# Fitting a minibinder to the helices of an Ilumatobacter protein

How does a binder cover a greasy patch while accommodating the charges around it? This site, on a tetratrico peptide repeat group 5 domain-containing protein from Ilumatobacter, offers helices rich in alanine, valine, isoleucine and methionine, bordered by arginine, aspartate and glutamine. Burying nonpolar surface is generally favorable, but taking water away from a charge is costly unless a partner compensates.

Target sequence: MNVVDTEIAELRSEVERNPNDSFLRCNLAQLLASVGDHQAAMLHLGAAMQHARGPVAAGCVVAAIRIVTDDYARLWQLPAPSPDVALLSA

Starting minibinder, 67 residues: MSSLDEFDEELIEEVKDLMEEAEEADPDEGKGVFQSLSDEDLEEIFELIQYLFELLRELKEELEEEN

Structure prediction before any mutation:
Amino acid sequence: MNVVDTEIAELRSEVERNPNDSFLRCNLAQLLASVGDHQAAMLHLGAAMQHARGPVAAGCVVAAIRIVTDDYARLWQLPAPSPDVALLSA
Amino acid sequence: MSSLDEFDEELIEEVKDLMEEAEEADPDEGKGVFQSLSDEDLEEIFELIQYLFELLRELKEELEEEN
Repeated sequence: MNVVDTEIAELRSEVERNPNDSFLRCNLAQLLASVGDHQAAMLHLGAAMQHARGPVAAGCVVAAIRIVTDDYARLWQLPAPSPDVALLSA
Repeated sequence: MSSLDEFDEELIEEVKDLMEEAEEADPDEGKGVFQSLSDEDLEEIFELIQYLFELLRELKEELEEEN
């Protein structure tokens, strides 16, 4: 029914068969992030980075930055900082 | 649990600047800046981002509990 959910399930199966394939984990993490599962995405990126080299490692870093940036954007807006954010978390 | 301070705010701004820099350079080369870094540098950046992620989640939990 949901195309992204089907792709996630297929990638999970591939990762189970190839647990040290950092490219597969990075792709899975990007799909998980696209559906909002940032915790699972970061876990797979962490595992991917243990074996990642070159372009795959760069992709993992970019994916992680986008996850954190997306989370942080919900607390403050780019055009003007919200009063709550500007006054710190105190 | 300590709250976020000025150090963490500067770090988040640097991450945003890096993403904007990569996107402004070329959409087809959105990863180009990071691909020119050594594997060692990429690992250091990733550990920093991972630390930020955990810190942000703890802060969100504190805000929901306190406010």

Every verdict on binding comes from a computed assessment of the interface, and the structures are likewise modelled, not measured. Each mutant is compared with the parent, the best design so far, and its substitutions carry forward only if it ranks higher. Residues belong to the binder unless labelled as the target's.

## The end of helix 3 and the face of helix 2

Lys60Glu ranks about level with the parent. The lysine, late in helix 3, has no lasting partner, whereas glutamate forms a salt bridge with target Arg74 and rests against target Leu75. An exposed ion pair may only just repay the cost of displacing water.

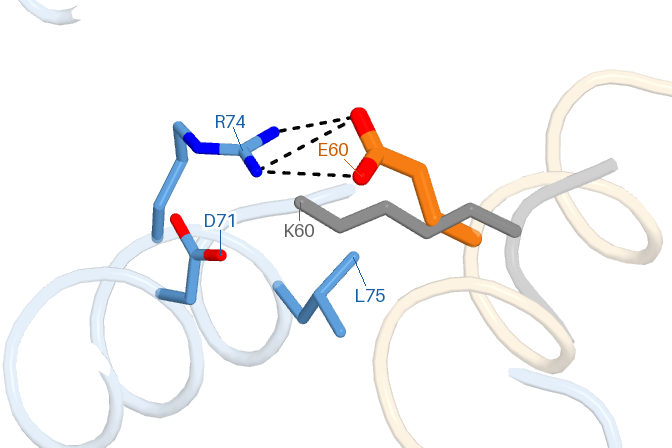
Lys60Glu beside target Asp71, Arg74 and Leu75, with the old side chain gray, the new one orange and target residues blue. Dashes in these pictures mark polar contacts in a single prediction; the description keeps to bonds found in a majority of the models.

Lys31Asn + Ile49Leu + Arg57Lys also leaves predicted binding essentially unchanged. Asn31 keeps target Val62 and trades target Gly59 for Ala58, while Lys57 only grazes target Gln39, which the arginine lies against. Leu49 covers target Ala64, Ile65 and Val68 as isoleucine does, suggesting that either shape fits.

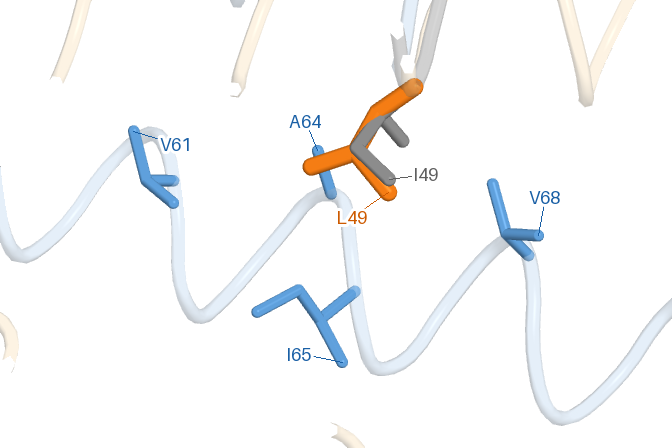
Ile49Leu with target Val61, Ala64, Ile65 and Val68.

Leu4Gln + Lys31Arg + Arg57His scores on a par with the parent. Position 4 gives up a faint contact with target Trp76, position 31 exchanges target Val62 for Ala58, and His57 hydrogen-bonds to target Gln39. These rearrangements bring no net advantage.

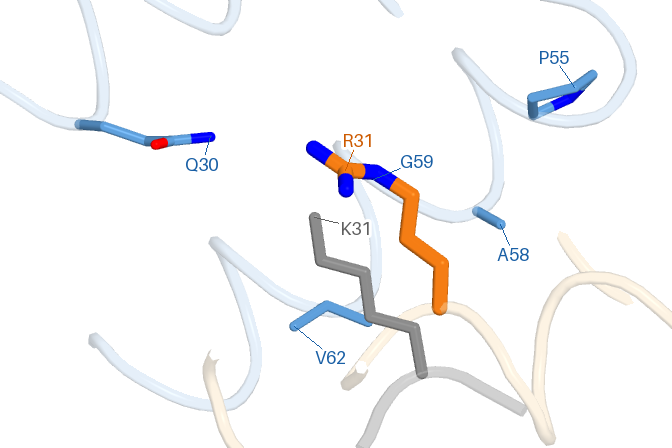
Lys31Arg with target Gln30, Pro55, Ala58, Gly59 and Val62.

Pro27Asp + Gly30Leu + Lys60Arg is predicted to boost binding and becomes the parent. None of the old residues engages the target consistently. On helix 2, Asp27 and Leu30 now meet target Val62, and Asp27 forms a salt bridge with target Arg66. Arg60 pairs with the charge of target Asp71, hydrogen-bonds to its backbone and reaches target Leu78. Matched charges and added nonpolar cover could both help, but their contributions cannot be separated.

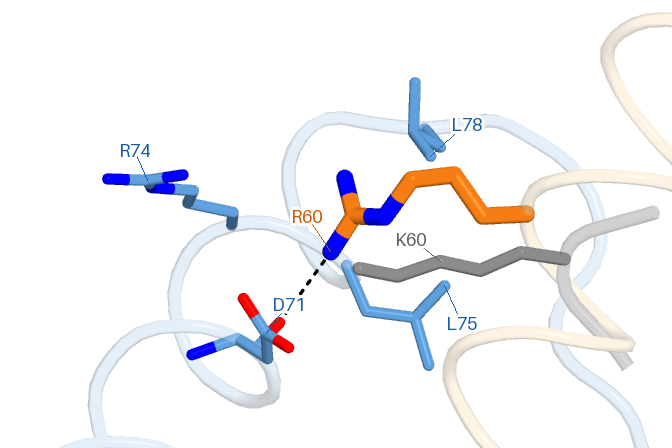
Lys60Arg with target Asp71, Arg74, Leu75 and Leu78.

## The margins of the nonpolar patch

Leu4Ala + Gln35Tyr + Phe53Thr makes little difference to the ranking. Position 4 stays uninvolved, and Tyr35 adds target Ala58 to a contact with target Pro55. The small Thr53 retains target Met42 and Val68 but lets go of target His38, Gln39 and Ile67. Either the ring at 53 is dispensable or the tyrosine offsets its loss.

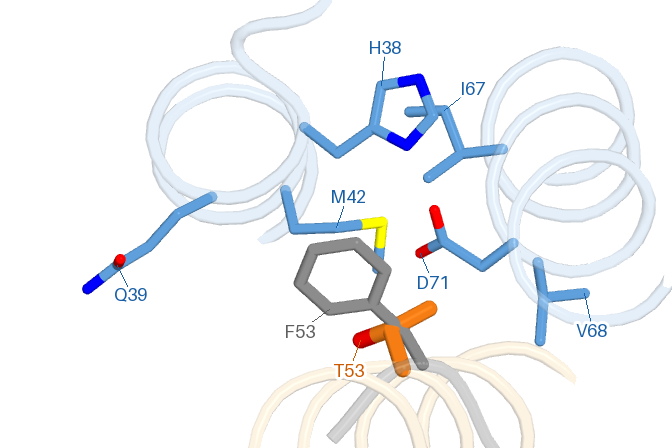
Phe53Thr with target His38, Gln39, Met42, Ile67, Val68 and Asp71.

With Ser2Pro + Leu59Lys, the predicted stability of the complex holds steady. Neither residue at position 2 engages the target. Leu59's contact with target Val85 gives way to lysine brushing target Leu75 and Ser82, and Arg57 gains a hydrogen bond to target Gln39. Position 59 seems exposed enough to tolerate a charge.

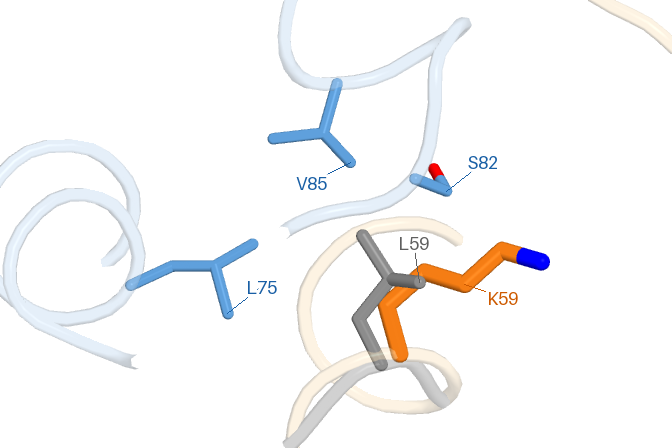
Leu59Lys with target Leu75, Ser82 and Val85.

Leu30Phe + Glu43Asp + Tyr51Phe roughly ties with the parent. The larger Phe30 spans target Val62 and Ile65, while position 43 still skims target Met49 and position 51 remains out of contact. Gains elsewhere, such as Glu23 meeting target Thr69, may be cancelled by losses, such as Asp27 leaving target Val62.

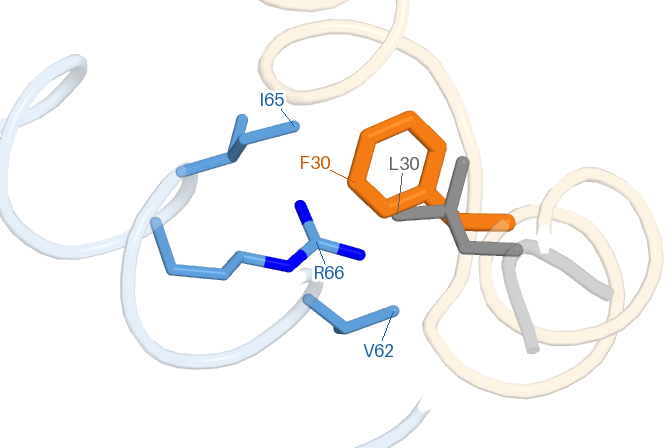
Leu30Phe with target Val62, Ile65 and Arg66.

Gln50Val scores much like the parent. Valine turns a glancing contact with target Met42 into a firm one, but Phe46 loses that same methionine. Nonpolar cover appears to be transferred rather than added.

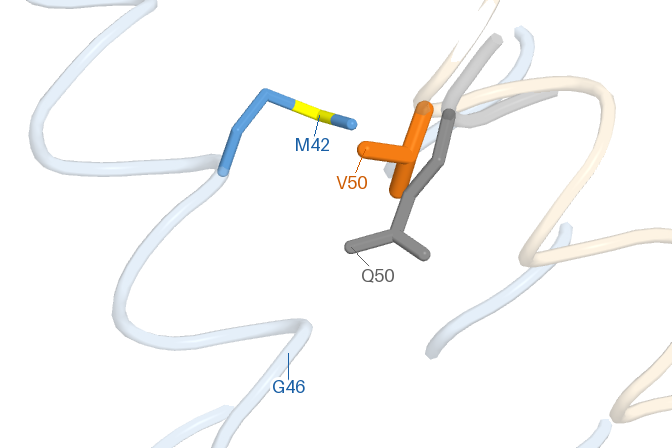
Gln50Val with target Met42 and Gly46.

## The central patch and its flanks

Phe34Arg + Ile49Glu + Leu52Val ranks far lower. In the parent, Phe34 covers target Ala58, Val61, Val62 and Ile65, Ile49 covers target Ala64, Ile65 and Val68, and Leu52 just reaches target Val68. The mutant cannot be placed reliably, so its contacts are unknown. Forcing charges onto a hydrocarbon surface is the likely problem, though no single substitution can be blamed.

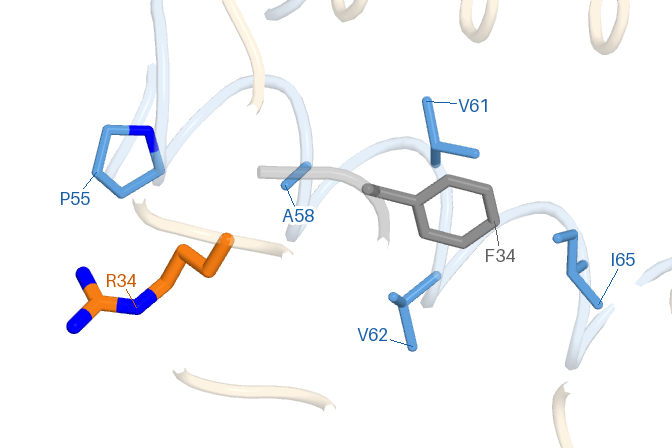
Phe34Arg, laid onto the earlier design's pose, with target Pro55, Ala58, Val61, Val62 and Ile65.

Phe34Leu + Phe53Arg is superior by the score, and both substitutions carry forward. Leu34 releases target Ile65 but keeps target Ala58, Val61 and Val62 under a nonpolar side chain. Arg53 lies along target His38 and Met42 and forms a salt bridge with target Asp71, while Arg60 loses its own bridge to that residue. Arginine plausibly suits this boundary because it combines a greasy stem with a charged tip, although its effect is not isolated.

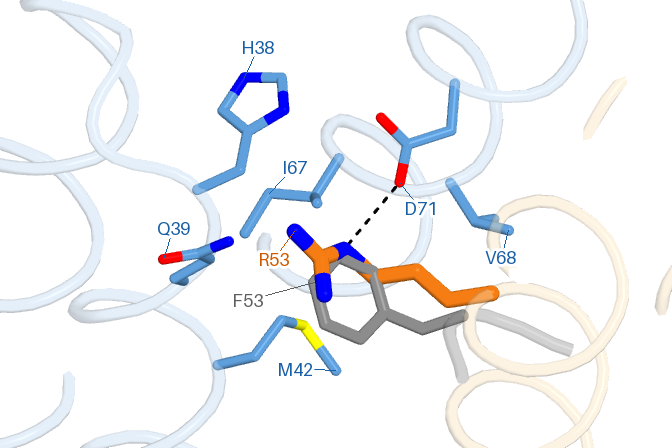
Phe53Arg with target His38, Gln39, Met42, Ile67, Val68 and Asp71.

Leu18Val + Leu56Trp is predicted to diminish binding. The shorter Val18 no longer reaches target Ile65. Trp56 keeps target Tyr72 and Leu75 and finds target Pro81, but abandons target Asp71 and Leu87. Lost reach, excess bulk or both could be responsible.

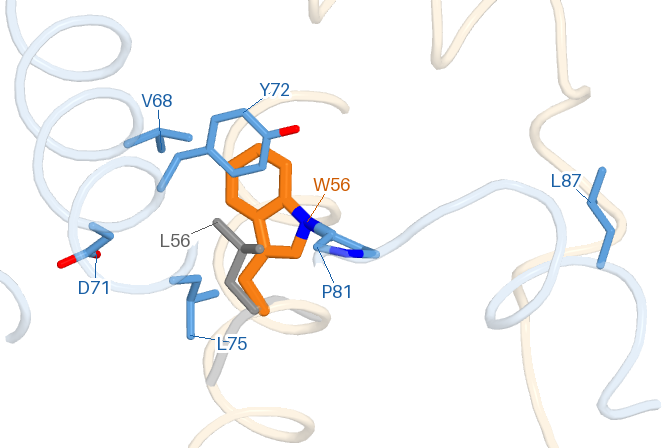
Leu56Trp with target Val68, Asp71, Tyr72, Leu75, Pro81 and Leu87.

Met19Glu + Lys31Leu + Phe46Met scores far below the parent. Glu19 forfeits methionine's contacts with target Val68 and Tyr72, and Leu31 swaps target Gly59 for Val62. Met46 retains target Leu45, Met49 and Ala64 but moves from target Met42 and Gly46 to target Cys60 and Val61. A charge beside nonpolar surface and the loss of a rigid ring are both plausible causes.

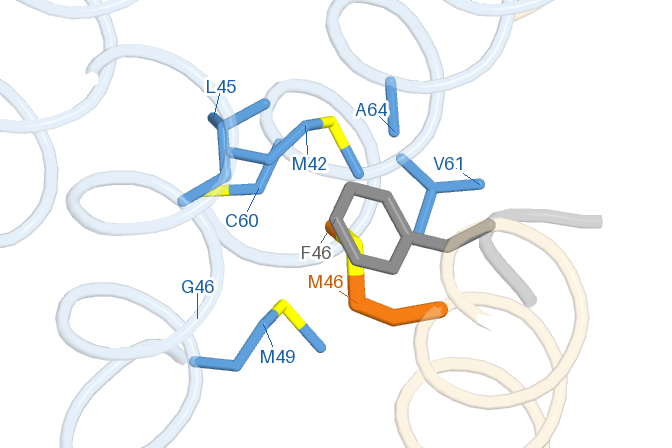
Phe46Met with target Met42, Leu45, Gly46, Met49, Cys60, Val61 and Ala64.

Ile49Gly is predicted to destabilize the complex severely. It deletes the side chain covering target Ala64, Ile65 and Val68, and no dependable binding arrangement emerges. This lone substitution points directly to position 49: glycine probably leaves a cavity and may also loosen helix 3.

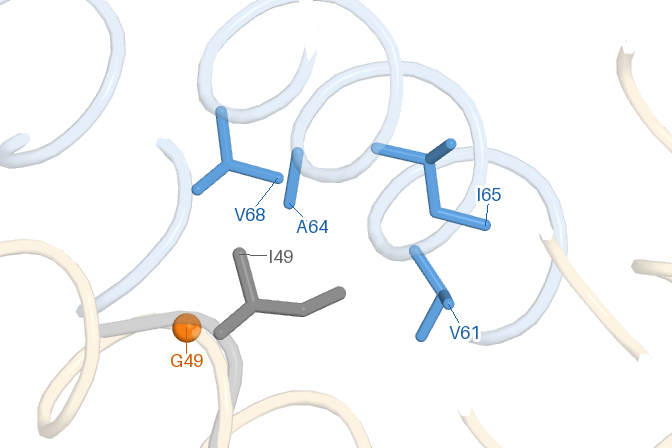
Ile49Gly, laid onto the earlier design's pose, with target Val61, Ala64, Ile65 and Val68.

## The N-terminal region and neighboring helices

Asp5Asn + Ile12His is inferior by the score. Position 5 stays free of the target, while His12 makes light new contacts with target Tyr72 and Leu78. Target Val68 loses Met19 and gains Leu52. These small shifts do not clearly explain the decline.

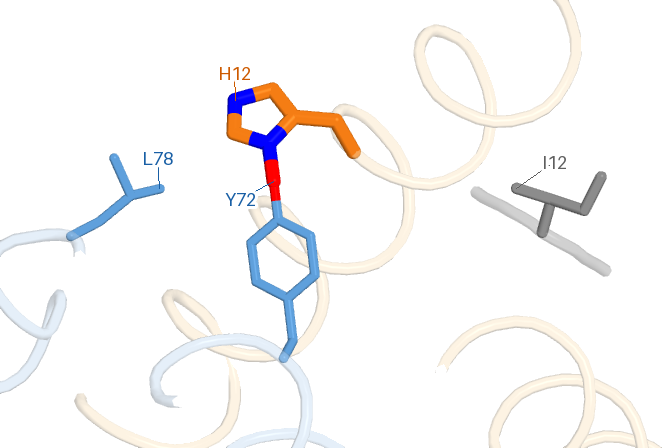
Ile12His with target Tyr72 and Leu78, the old binder laid onto the new pose.

Ile45Phe ranks lower than the parent. Isoleucine only grazes target Val61, and the larger ring finds no lasting partner at all. Farther away, Leu56 leaves target Asp71, while Leu30 and Leu63 gain contacts. The ring may disturb how the binder's own helices fit together.

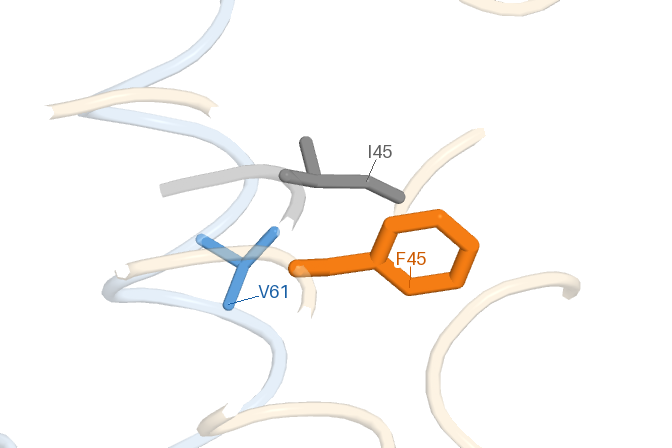
Ile45Phe with target Val61.

Asp8Ser scores above the parent and is kept. Neither side chain at this loop position holds on to the target. Elsewhere, Leu30 replaces Leu18 against target Ile65, and Met19 leaves target Tyr72. The contacts do not explain the gain, which could be an indirect effect of loop charge or shape.

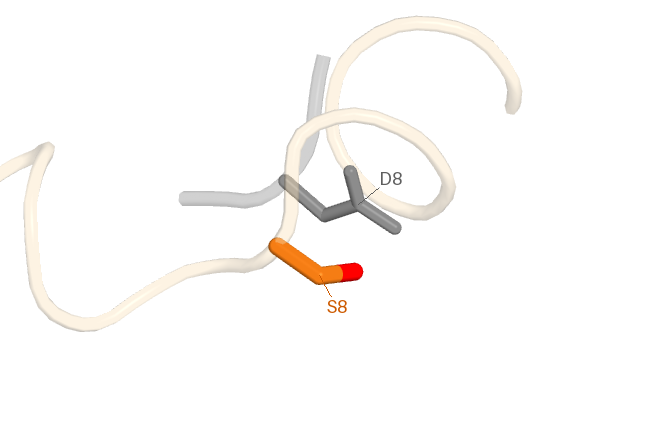
Asp8Ser, with no target residue close enough to be drawn.

For Ala25Ile + Leu34Met, predicted binding falls sharply. Position 25 preserves its backbone hydrogen bond to target Arg66, and position 34 still meets target Ala58, Val61 and Val62. The binder as a whole shifts, however, separating Asp27 from target Val62 and Lys31 from target Pro55 and Ala58. Side chains can apparently keep their partners while displacing their neighbors.

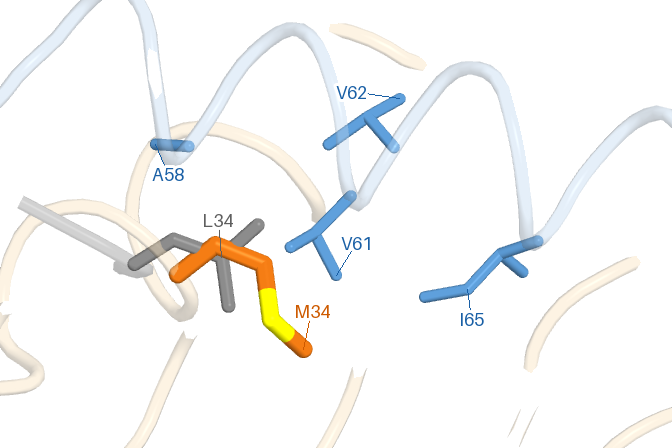
Leu34Met with target Ala58, Val61, Val62 and Ile65.

Lys16Leu leaves the ranking about where it is. Position 16 on helix 1 has no regular target partner in either form, which fits the neutral result. Arg53 meanwhile trades target His38 for Ile67.

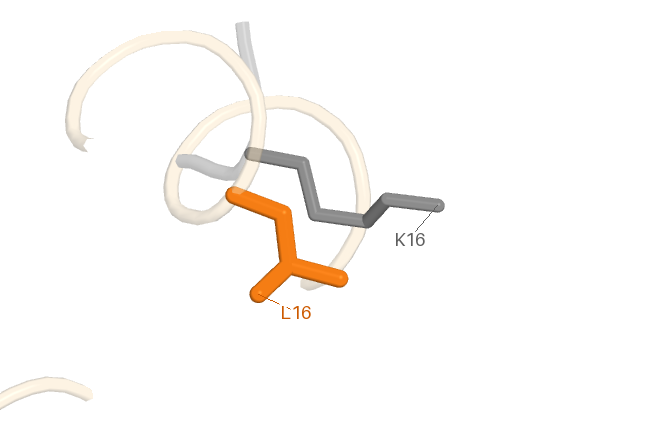
Lys16Leu, with no target residue near enough to be drawn.

## Along helix 3

Ile49Leu + Arg60Ala is predicted to stabilize the complex and is carried forward. Leu49 preserves the contacts with target Ala64, Ile65 and Val68. The parent's Arg60, no longer bridged to target Asp71, sits near the like charge of target Arg74, whereas alanine merely brushes target Leu75 and Leu78. Relief of repulsion is a reasonable inference, especially as Ile49Leu also appears in an earlier neutral mutant, but neither substitution is tested alone.

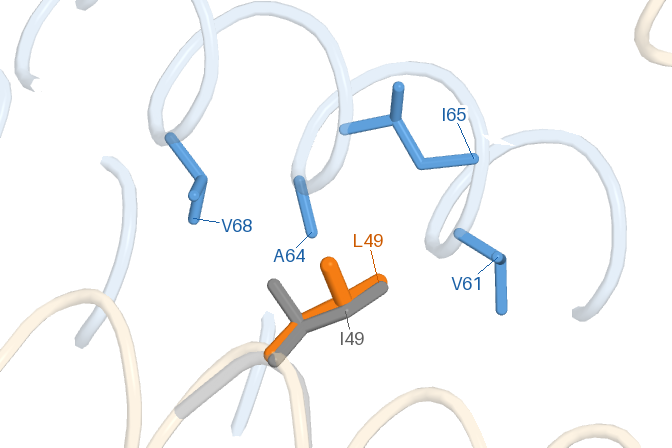
Ile49Leu against target Val61, Ala64, Ile65 and Val68.

## The whole interface

The best design overall combines Asp8Ser + Pro27Asp + Gly30Leu + Phe34Leu + Ile49Leu + Phe53Arg + Lys60Ala. It ranks far higher than the starting design, and its interface is predicted with confidence.

Final sequence: MSSLDEFSEELIEEVKDLMEEAEEADDDELKGVLQSLSDEDLEEIFELLQYLRELLRELAEELEEEN

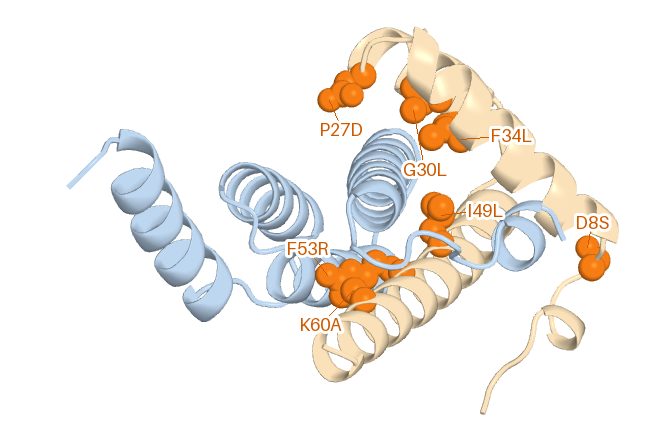
The final complex, with the target pale blue, the binder pale orange and side chains that differ from the start as orange spheres.

The predictions favor a continuous nonpolar face over the target helix running from Ala57 to Val68. Leu30, Leu34, Leu42 and Leu49 supply much of it, supported by Met19, while Phe46 extends the cover to target Met42, Leu45 and Met49. The evidence is most direct at position 49, where a substantial aliphatic side chain such as leucine or isoleucine fits and glycine does not.

At the rim, the favored designs place aspartate at 27 opposite target Arg66 and arginine at 53 opposite target Asp71. Once Arg53 holds that partner, a small neutral residue appears to suit position 60. Serine is preferred to aspartate at 8, for reasons the contacts leave open.

The predictions disfavor a bulky ring at 45 and, less certainly because the substitutions come in combinations, charges at 19, 34 or 49, tryptophan at 56, and isoleucine at 25 together with methionine at 34. They favor snug nonpolar side chains in the center, with charges kept at the edge and facing an opposite charge.